Scientist: The target is a phosphoserine phosphatase from Bacillota: MNVYDFDNTIYRGESGVDLFLYYLKKDPKLLAKIPWGLSAVLKYKAGKMSLEQALENYSGVVEDYCRGIENIDSDVTEFWDNNSRKIKSFYLRQRRDDDVILSACIDVVLEEICKRLNIKNYIASTTDLDSMKLVNFCFRENKVKAFRERYPDAVVENFYTDSYNDQPMIDLAQNAYLVRGDRLVKIK

The starting design is a 68-residue minibinder: MEFSALELFAAALAAAIEEDPEEADRFLDAIYEVTEENGMDPEEYFRRFVERNPEFRELVEEFLRRRR

Predicted starting complex, target first:
Amino acid sequence: MNVYDFDNTIYRGESGVDLFLYYLKKDPKLLAKIPWGLSAVLKYKAGKMSLEQALENYSGVVEDYCRGIENIDSDVTEFWDNNSRKIKSFYLRQRRDDDVILSACIDVVLEEICKRLNIKNYIASTTDLDSMKLVNFCFRENKVKAFRERYPDAVVENFYTDSYNDQPMIDLAQNAYLVRGDRLVKIK
Amino acid sequence: MEFSALELFAAALAAAIEEDPEEADRFLDAIYEVTEENGMDPEEYFRRFVERNPEFRELVEEFLRRRR
Repeated sequence: MNVYDFDNTIYRGESGVDLFLYYLKKDPKLLAKIPWGLSAVLKYKAGKMSLEQALENYSGVVEDYCRGIENIDSDVTEFWDNNSRKIKSFYLRQRRDDDVILSACIDVVLEEICKRLNIKNYIASTTDLDSMKLVNFCFRENKVKAFRERYPDAVVENFYTDSYNDQPMIDLAQNAYLVRGDRLVKIK
Repeated sequence: MEFSALELFAAALAAAIEEDPEEADRFLDAIYEVTEENGMDPEEYFRRFVERNPEFRELVEEFLRRRR
């Protein structure tokens, strides 16, 4: 089977950025939270804060905002109405029915676009819809774990990603490609 | 661990800054437009932003220069 990351791989850009921008336009009060969120991300990237510390510092603010979202399903529907055009044509041309989308994207968001595209096999970061908390994070080493839990014996023929953050999945695959815009660069 | 829409924002912005300068510009443009549409002064918003996040001073100043 072939396995694809989602953001910057089959989706042009970052769906997380696009989703935030969608909510920012609906709720300008988010402007007040950006300086704190950005500062945490930079401290994490600079090695001055662990991922756990960043999540602890900002999780309460984020939870409070997410609990105020009345109908996330309706928001996700509208989001994809506006952004589904960003699915890349190279993927649409070469896709197979046994392909797997393997993404850190949250399940509520990934499920809708997969439904629209008739993609049956996908693994996302899972959320508890009542609490809006992340239950399982599909990132880096956790991608391989999540993939093997569902497909214990599958052969990964080709893996497509935009980043070496997916090195554990690159190592698992027979062949791997970096996606740059619409171009594929074989790296394994 | 707890992730949500704002955690997606934080991760996406960090990725955009490191890997895709166009996404960083899209983010700054959106902030500028939303401040303007809501009757706020975008340059004052960014001034306060840089006071709290001085490591972004050059990026923000270059961005504002391009929009003038």

What is the site like?

Colleague: It is mostly helical and hydrophobic, lined by target residues such as Phe20, Leu31, Ile34, Leu38 and Val41, with charged Asp18 and Lys45 and a strand carrying Leu134. The binder meets it with three helices and its N-terminal loop. Every structure here is predicted, and each replacement's effect is inferred from a computed assessment of the interface, not measured.

Scientist: What does Glu2Ile/Glu7Gly/Leu8Phe do to the binder?

Colleague: Glu2 rests on target Lys133 and Glu7 on target Leu55, while Leu8 has no consistent partner. The prediction is essentially unchanged, so the starting design remains the parent sequence. Phe8 reaches target Cys105, Ile106 and Phe137, but Gly7 gives up its packing, so gains and losses may cancel.

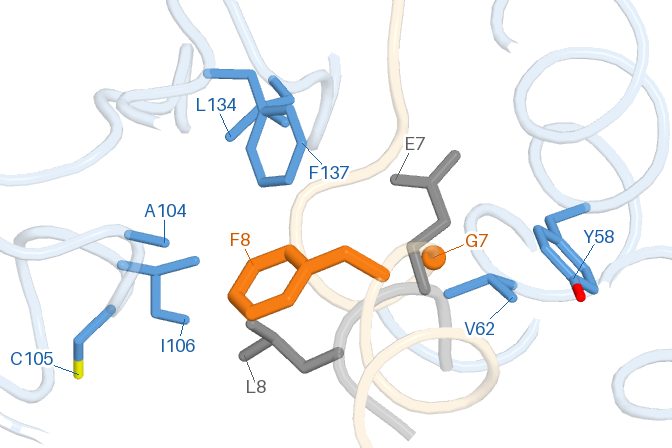
Binder Leu8Phe and Glu7Gly are shown with target Tyr58, Val62, Ile106 and Phe137, with old side chains gray, new ones orange and target residues blue. In every panel, a dashed line is a polar contact in that particular model; only those that persist from model to model count as bonds in the text.

Scientist: And Phe49Leu?

Colleague: Phe49, in the third helix, lies against target Pro35 and Leu38. This variant is expected to enhance affinity and becomes the parent sequence. Leu49 keeps only the Leu38 contact, but binder Asn53 now packs there too and hydrogen-bonds to target Ser39. The smaller side chain may let the neighboring loop settle closer.

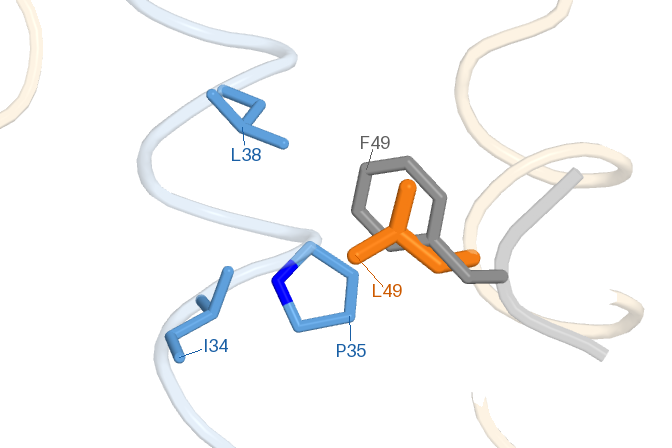
Binder Phe49Leu is shown with target Ile34, Pro35 and Leu38.

Scientist: What about Arg52Leu, in the same helix?

Colleague: Arg52 leans on target Pro35 and Trp36. The replacement is computed to be neutral and is not kept. Leucine touches the same pair, suggesting that this contact needs no positive charge.

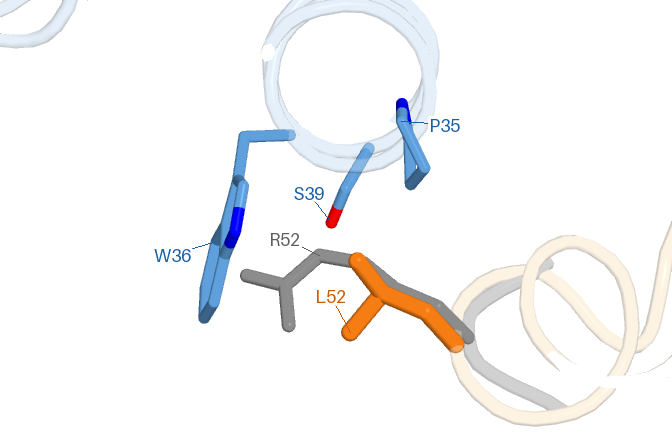
Binder Arg52Leu is shown with target Pro35, Trp36 and Ser39.

Scientist: How does Phe9Leu/Arg26Tyr/Phe27Trp fare?

Colleague: Phe9 touches target Phe20. In the second helix, Arg26 forms a salt bridge with target Asp18, and Phe27 contacts target Phe20, Leu21 and Ile34. The variant falls far behind in the prediction and is dropped. No reliable binding arrangement emerges, so there are no contacts to interpret. Tryptophan could crowd the interface, but no single replacement can be blamed.

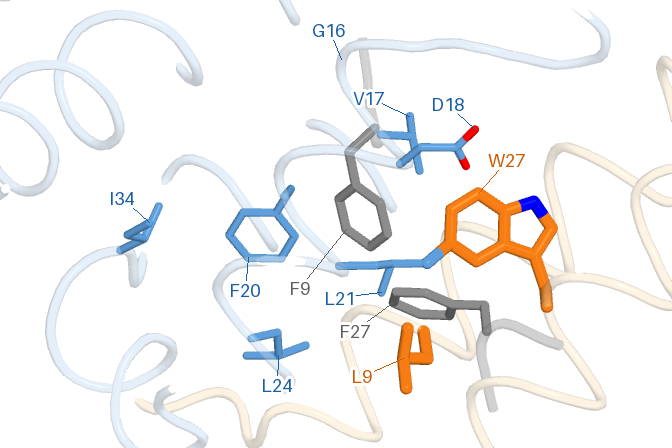
Binder Phe27Trp and Phe9Leu are shown with target Val17, Phe20, Leu21 and Ile34.

Scientist: And Ala12Val/Arg26Ser/Glu55Tyr?

Colleague: Ala12 sits against target Glu14 and Val17, Arg26 pairs with target Asp18, and Glu55 touches target Leu42. The variant performs about equally in silico, and the parent sequence stands. The binder shifts, with Val12 still on Val17 and Tyr55 on Leu42. Ser26 loses the salt bridge, which therefore seems dispensable in this combination.

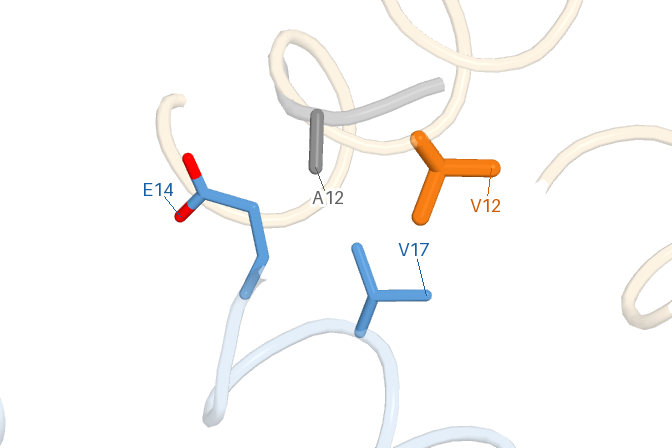
Binder Ala12Val is shown with target Glu14 and Val17.

Scientist: What happens with Ala11Phe/Phe27Ile/Arg52Gln?

Colleague: Ala11, in the first helix, only grazes target Val41. Phe27 lies on target Phe20, Leu21 and Ile34, and Arg52 on target Pro35 and Trp36. This variant comes out ahead in the prediction, and all three replacements enter the parent sequence. Phe11 packs against target Val41 and Tyr44, Ile27 moves to target Val17, and Gln52 keeps Pro35. The binder shifts, bringing its Leu13 onto target Phe20. Adding bulk at one spot and removing it at another may seat the helices better.

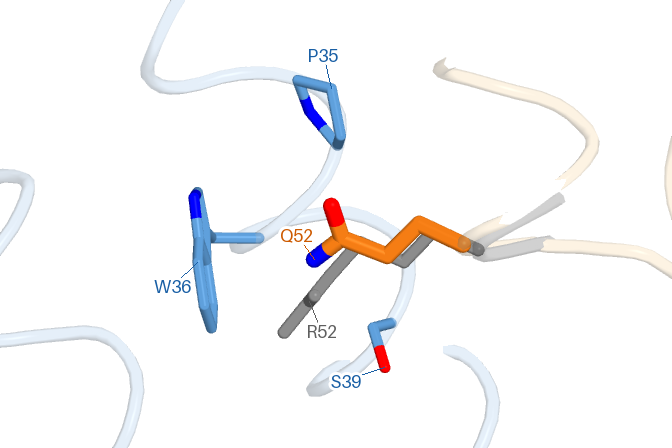
Binder Arg52Gln is shown with target Pro35, Trp36 and Ser39.

Scientist: What about Phe11Met/Asn53Ser?

Colleague: Phe11 has its contacts with target Val41 and Tyr44, while Asn53 hydrogen-bonds to the target backbone at Pro35 and Ser39. The pair is expected to reduce affinity and is discarded. Met11 finds no lasting partner, and the shorter Ser53 hardly reaches the target. Either loss could be responsible.

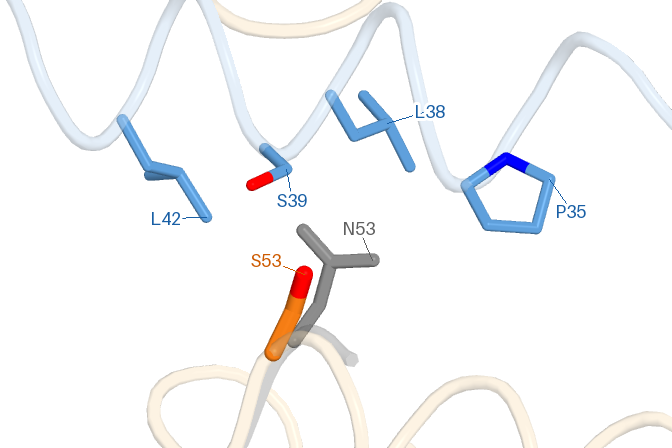
Binder Asn53Ser is shown with target Pro35, Leu38, Ser39 and Leu42.

Scientist: And Ile27Phe, restoring the original residue?

Colleague: Ile27 rests on target Val17. The reversal underperforms in silico, so isoleucine stays. Phe27 returns to target Phe20 and Ile34, where it may compete for space with the binder's first helix. This isolates one of the three earlier replacements and supports isoleucine's contribution in this background.

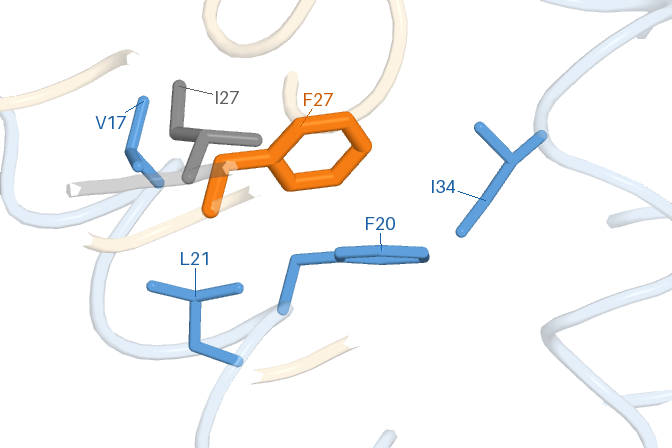
Binder Ile27Phe is shown with target Val17, Phe20, Leu21 and Ile34.

Scientist: What does Asn53Tyr do?

Colleague: Asn53 bonds to the target backbone at both Pro35 and Ser39. Tyrosine is computed to be unfavorable and is not adopted. It packs on target Pro35, Ser39 and Leu42 but retains only the Pro35 hydrogen bond, and binder Gln52 loses its hold on Pro35. Extra surface apparently cannot replace a small amide that fits the backbone.

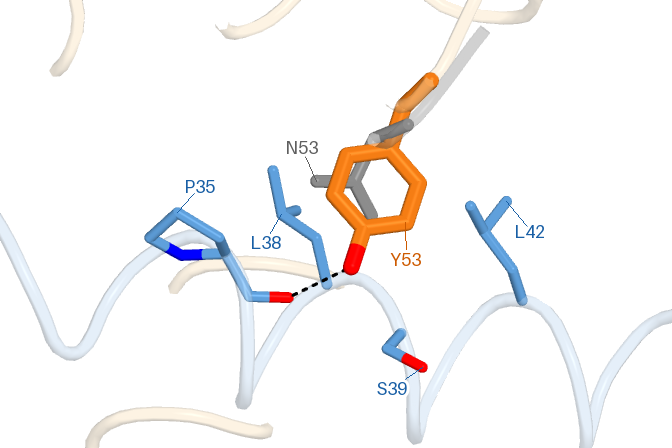
Binder Asn53Tyr is shown with target Pro35, Leu38, Ser39 and Leu42.

Scientist: And Arg26His?

Colleague: Arg26 pairs with target Asp18 but also sits near the like charge of target Lys86. The prediction hardly moves, so arginine remains. His26 hydrogen-bonds to Asp18 and touches target Leu21, which seems an even trade for the salt bridge.

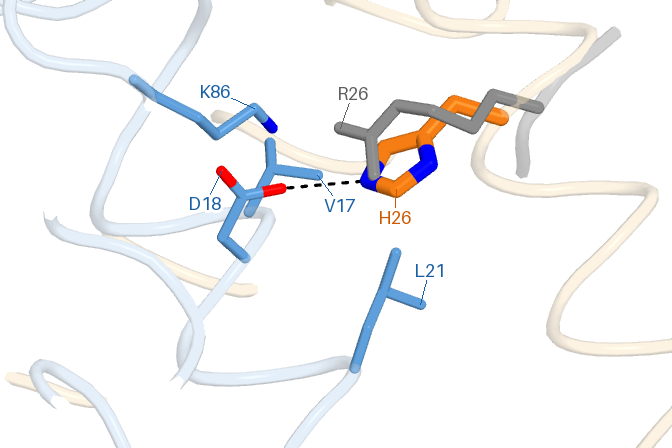
Binder Arg26His is shown with target Val17, Asp18, Leu21 and Lys86.

Scientist: What about Phe3Glu, in the N-terminal loop?

Colleague: Phe3 packs against target Leu51 and Leu134, and its backbone hydrogen-bonds to that of Leu134. The variant comes out behind in the prediction and is set aside. Glu3 makes no stable contact, and the binder adopts a different pose. A carboxylate suits those leucines poorly, so the ring probably anchors this end.

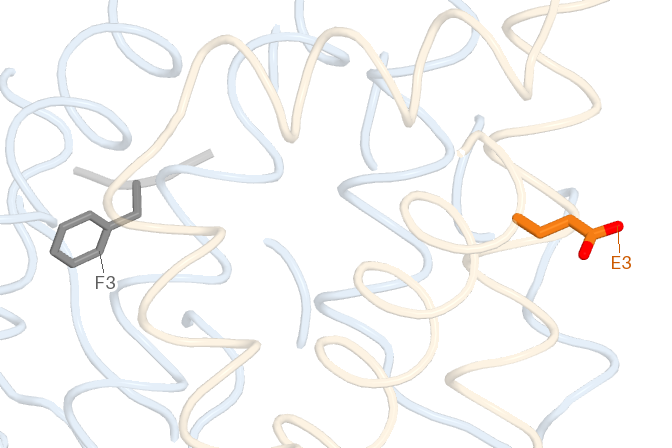
Binder Phe3Glu is shown with the old binder overlaid on the new pose and no target residue near enough to draw.

Scientist: How about Phe9Met/Ile27Leu/Tyr45Gln?

Colleague: Phe9 now contacts target Gly16, Leu19 and Ile106, and Ile27 touches target Val17. Tyr45 packs on target Leu31 and hydrogen-bonds to its backbone. The variant is level with the parent sequence in silico and does not replace it. In a different pose, Met9 meets target Ile34, Leu27 touches target Val17 and Leu21, and Gln45 nearly loses Leu31. With so much rearranged, the tie says little about each position.

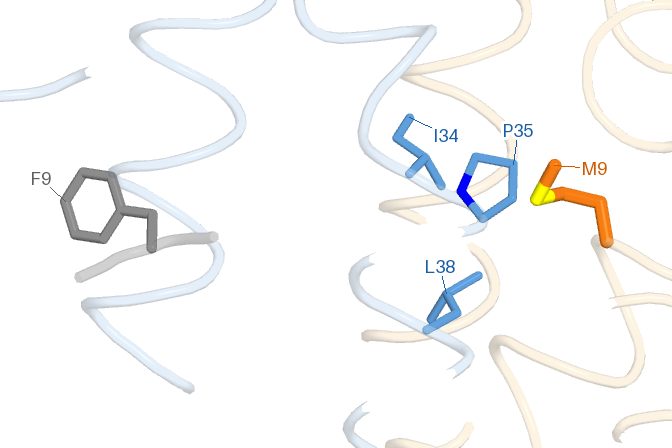
Binder Phe9Met is shown with target Ile34, Pro35 and Leu38, with the old binder overlaid on the new pose.

Scientist: And Glu19Gln/Glu23Lys/Ala30Leu?

Colleague: Glu19 forms a salt bridge with target Lys45, Glu23 skims target Gly13, Glu14 and Val17, and Ala30 sits against target Leu21. The combination is computed to be strongly unfavorable and is rejected. The prediction settles on no dependable pose. Losing the salt bridge or crowding Leu21 might contribute, but the effects cannot be separated.

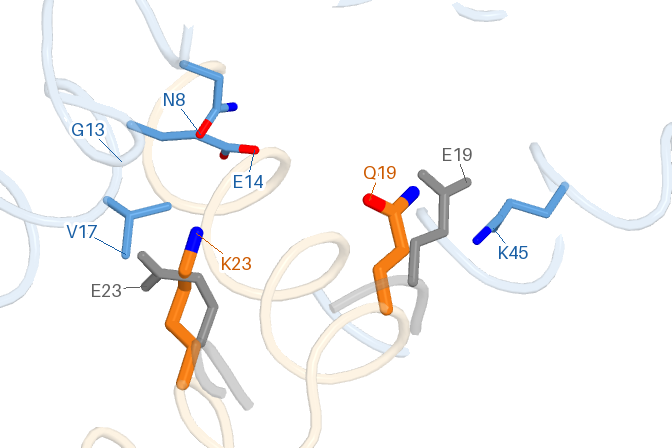
Binder Glu23Lys and Glu19Gln are shown with target Gly13, Glu14, Val17 and Lys45.

Scientist: What happens with Gln52Met/Asn53His?

Colleague: Gln52 touches target Pro35, and Asn53 has its backbone partners, target Pro35 and Ser39. This variant underperforms in silico, leaving the parent sequence as it is. Met52 keeps its contact, while His53 gains packing on target Leu38 and Leu42 but loses the Ser39 hydrogen bond. The serine and tyrosine variants lack that bond too, making it a plausible shared cause.

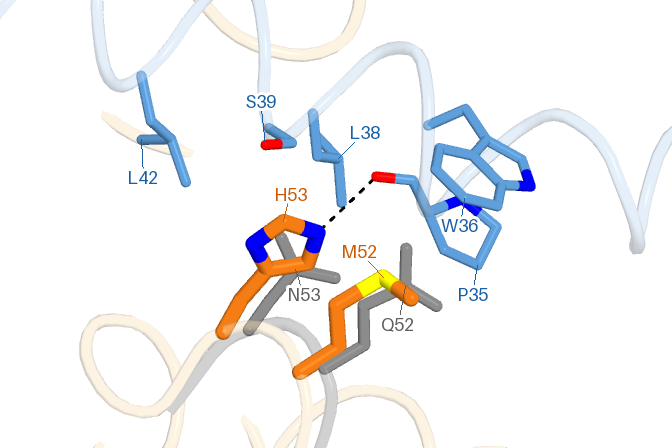
Binder Asn53His and Gln52Met are shown with target Pro35, Trp36, Leu38, Ser39 and Leu42.

Scientist: And Leu8Tyr/Phe9Leu?

Colleague: Leu8 now lies on target Ile106, Leu134 and Phe137, and Phe9 on target Gly16, Leu19 and Ile106. The pair is expected to enhance affinity greatly and joins the parent sequence. Tyr8 packs against Leu134 and Phe137, while Leu9 keeps Gly16 and Leu19 and adds target Phe20. Binder Glu2 gains target Val135, and binder Phe3 gains target Glu52 and Glu56. Moving the aromatic bulk one position may seat the N-terminal end better. Phe9Leu also appeared in a variant with no reliable pose, so its value may depend on its surroundings.

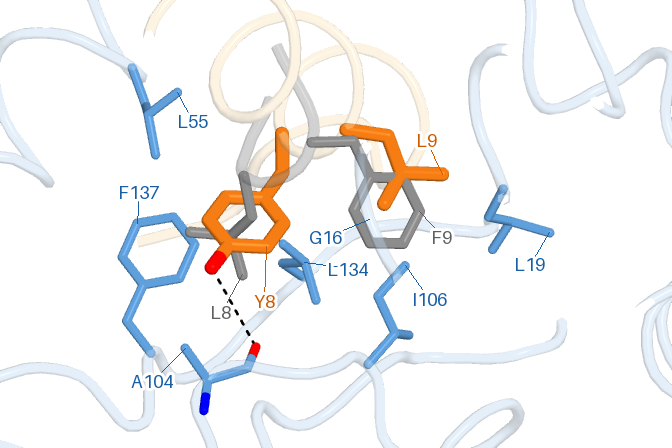
Binder Phe9Leu and Leu8Tyr are shown with target Gly16, Leu19, Ile106, Leu134 and Phe137.

Scientist: What about Arg26Lys/Glu37Arg?

Colleague: Arg26 has its salt bridge to target Asp18, and Glu37 has no regular target partner. The variant comes out far behind in the prediction and is not kept. Lys26 preserves the bridge, though near target Lys86, and Arg37 remains unengaged. Binder Glu2 loses target Lys133 and Val135, but the contacts do not explain so large a drop.

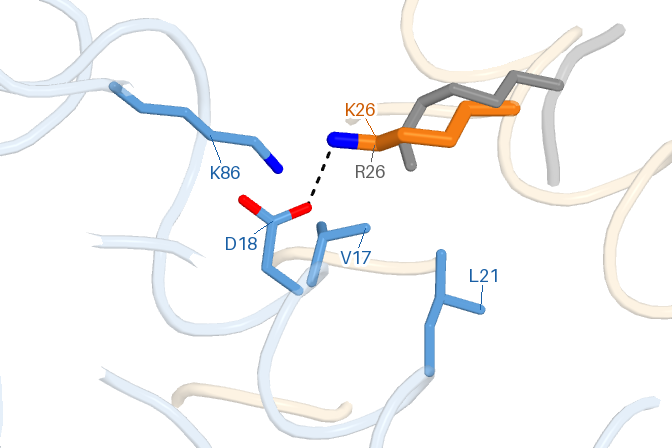
Binder Arg26Lys is shown with target Val17, Asp18, Leu21 and Lys86.

Scientist: Which design is best overall?

Colleague: The one carrying Leu8Tyr/Phe9Leu/Ala11Phe/Phe27Ile/Phe49Leu/Arg52Gln, which far outperforms the starting design in silico and has a confidently predicted interface: MEFSALEYLAFALAAAIEEDPEEADRILDAIYEVTEENGMDPEEYFRRLVEQNPEFRELVEEFLRRRR

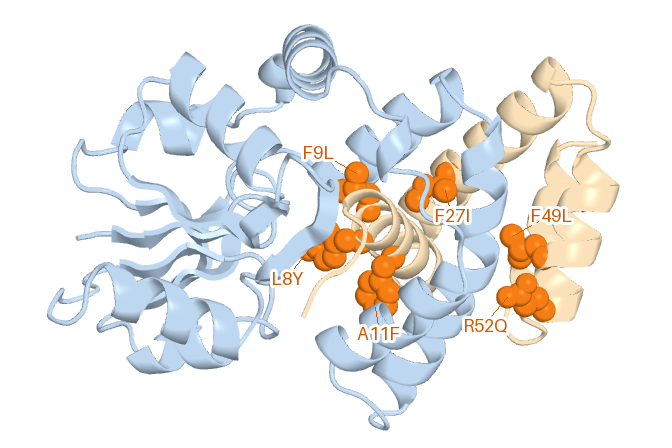
The whole final complex is shown with the target pale blue, the binder pale orange and side chains that differ from the start as orange spheres.

Scientist: So what does this target want from a binder?

Colleague: The predictions favor well-placed hydrophobic bulk. That means aromatic rings at binder positions 3 and 8 near target Leu134 and Phe137, and at 11 against target Val41 and Tyr44. Aliphatic side chains suit position 9 by target Phe20, 27 by target Val17 and 49 by target Leu38, although the choices at 8, 9 and 11 are supported only in combination.

Among polar contacts, the predictions most clearly favor binder Asn53 bonding to target Pro35 and Ser39. The best design also keeps binder Tyr45 on target Leu31, and salt bridges from binder Glu7, Glu19 and Arg26 to target Lys33, Lys45 and Asp18, respectively. Position 52 tolerates varied side chains, and 26 accepts histidine.

The predictions argue against glutamate at binder position 3, phenylalanine at 27 or 49 and larger rings at 53. They also counsel caution with combinations that make the second helix more positive, since both such variants fall far behind.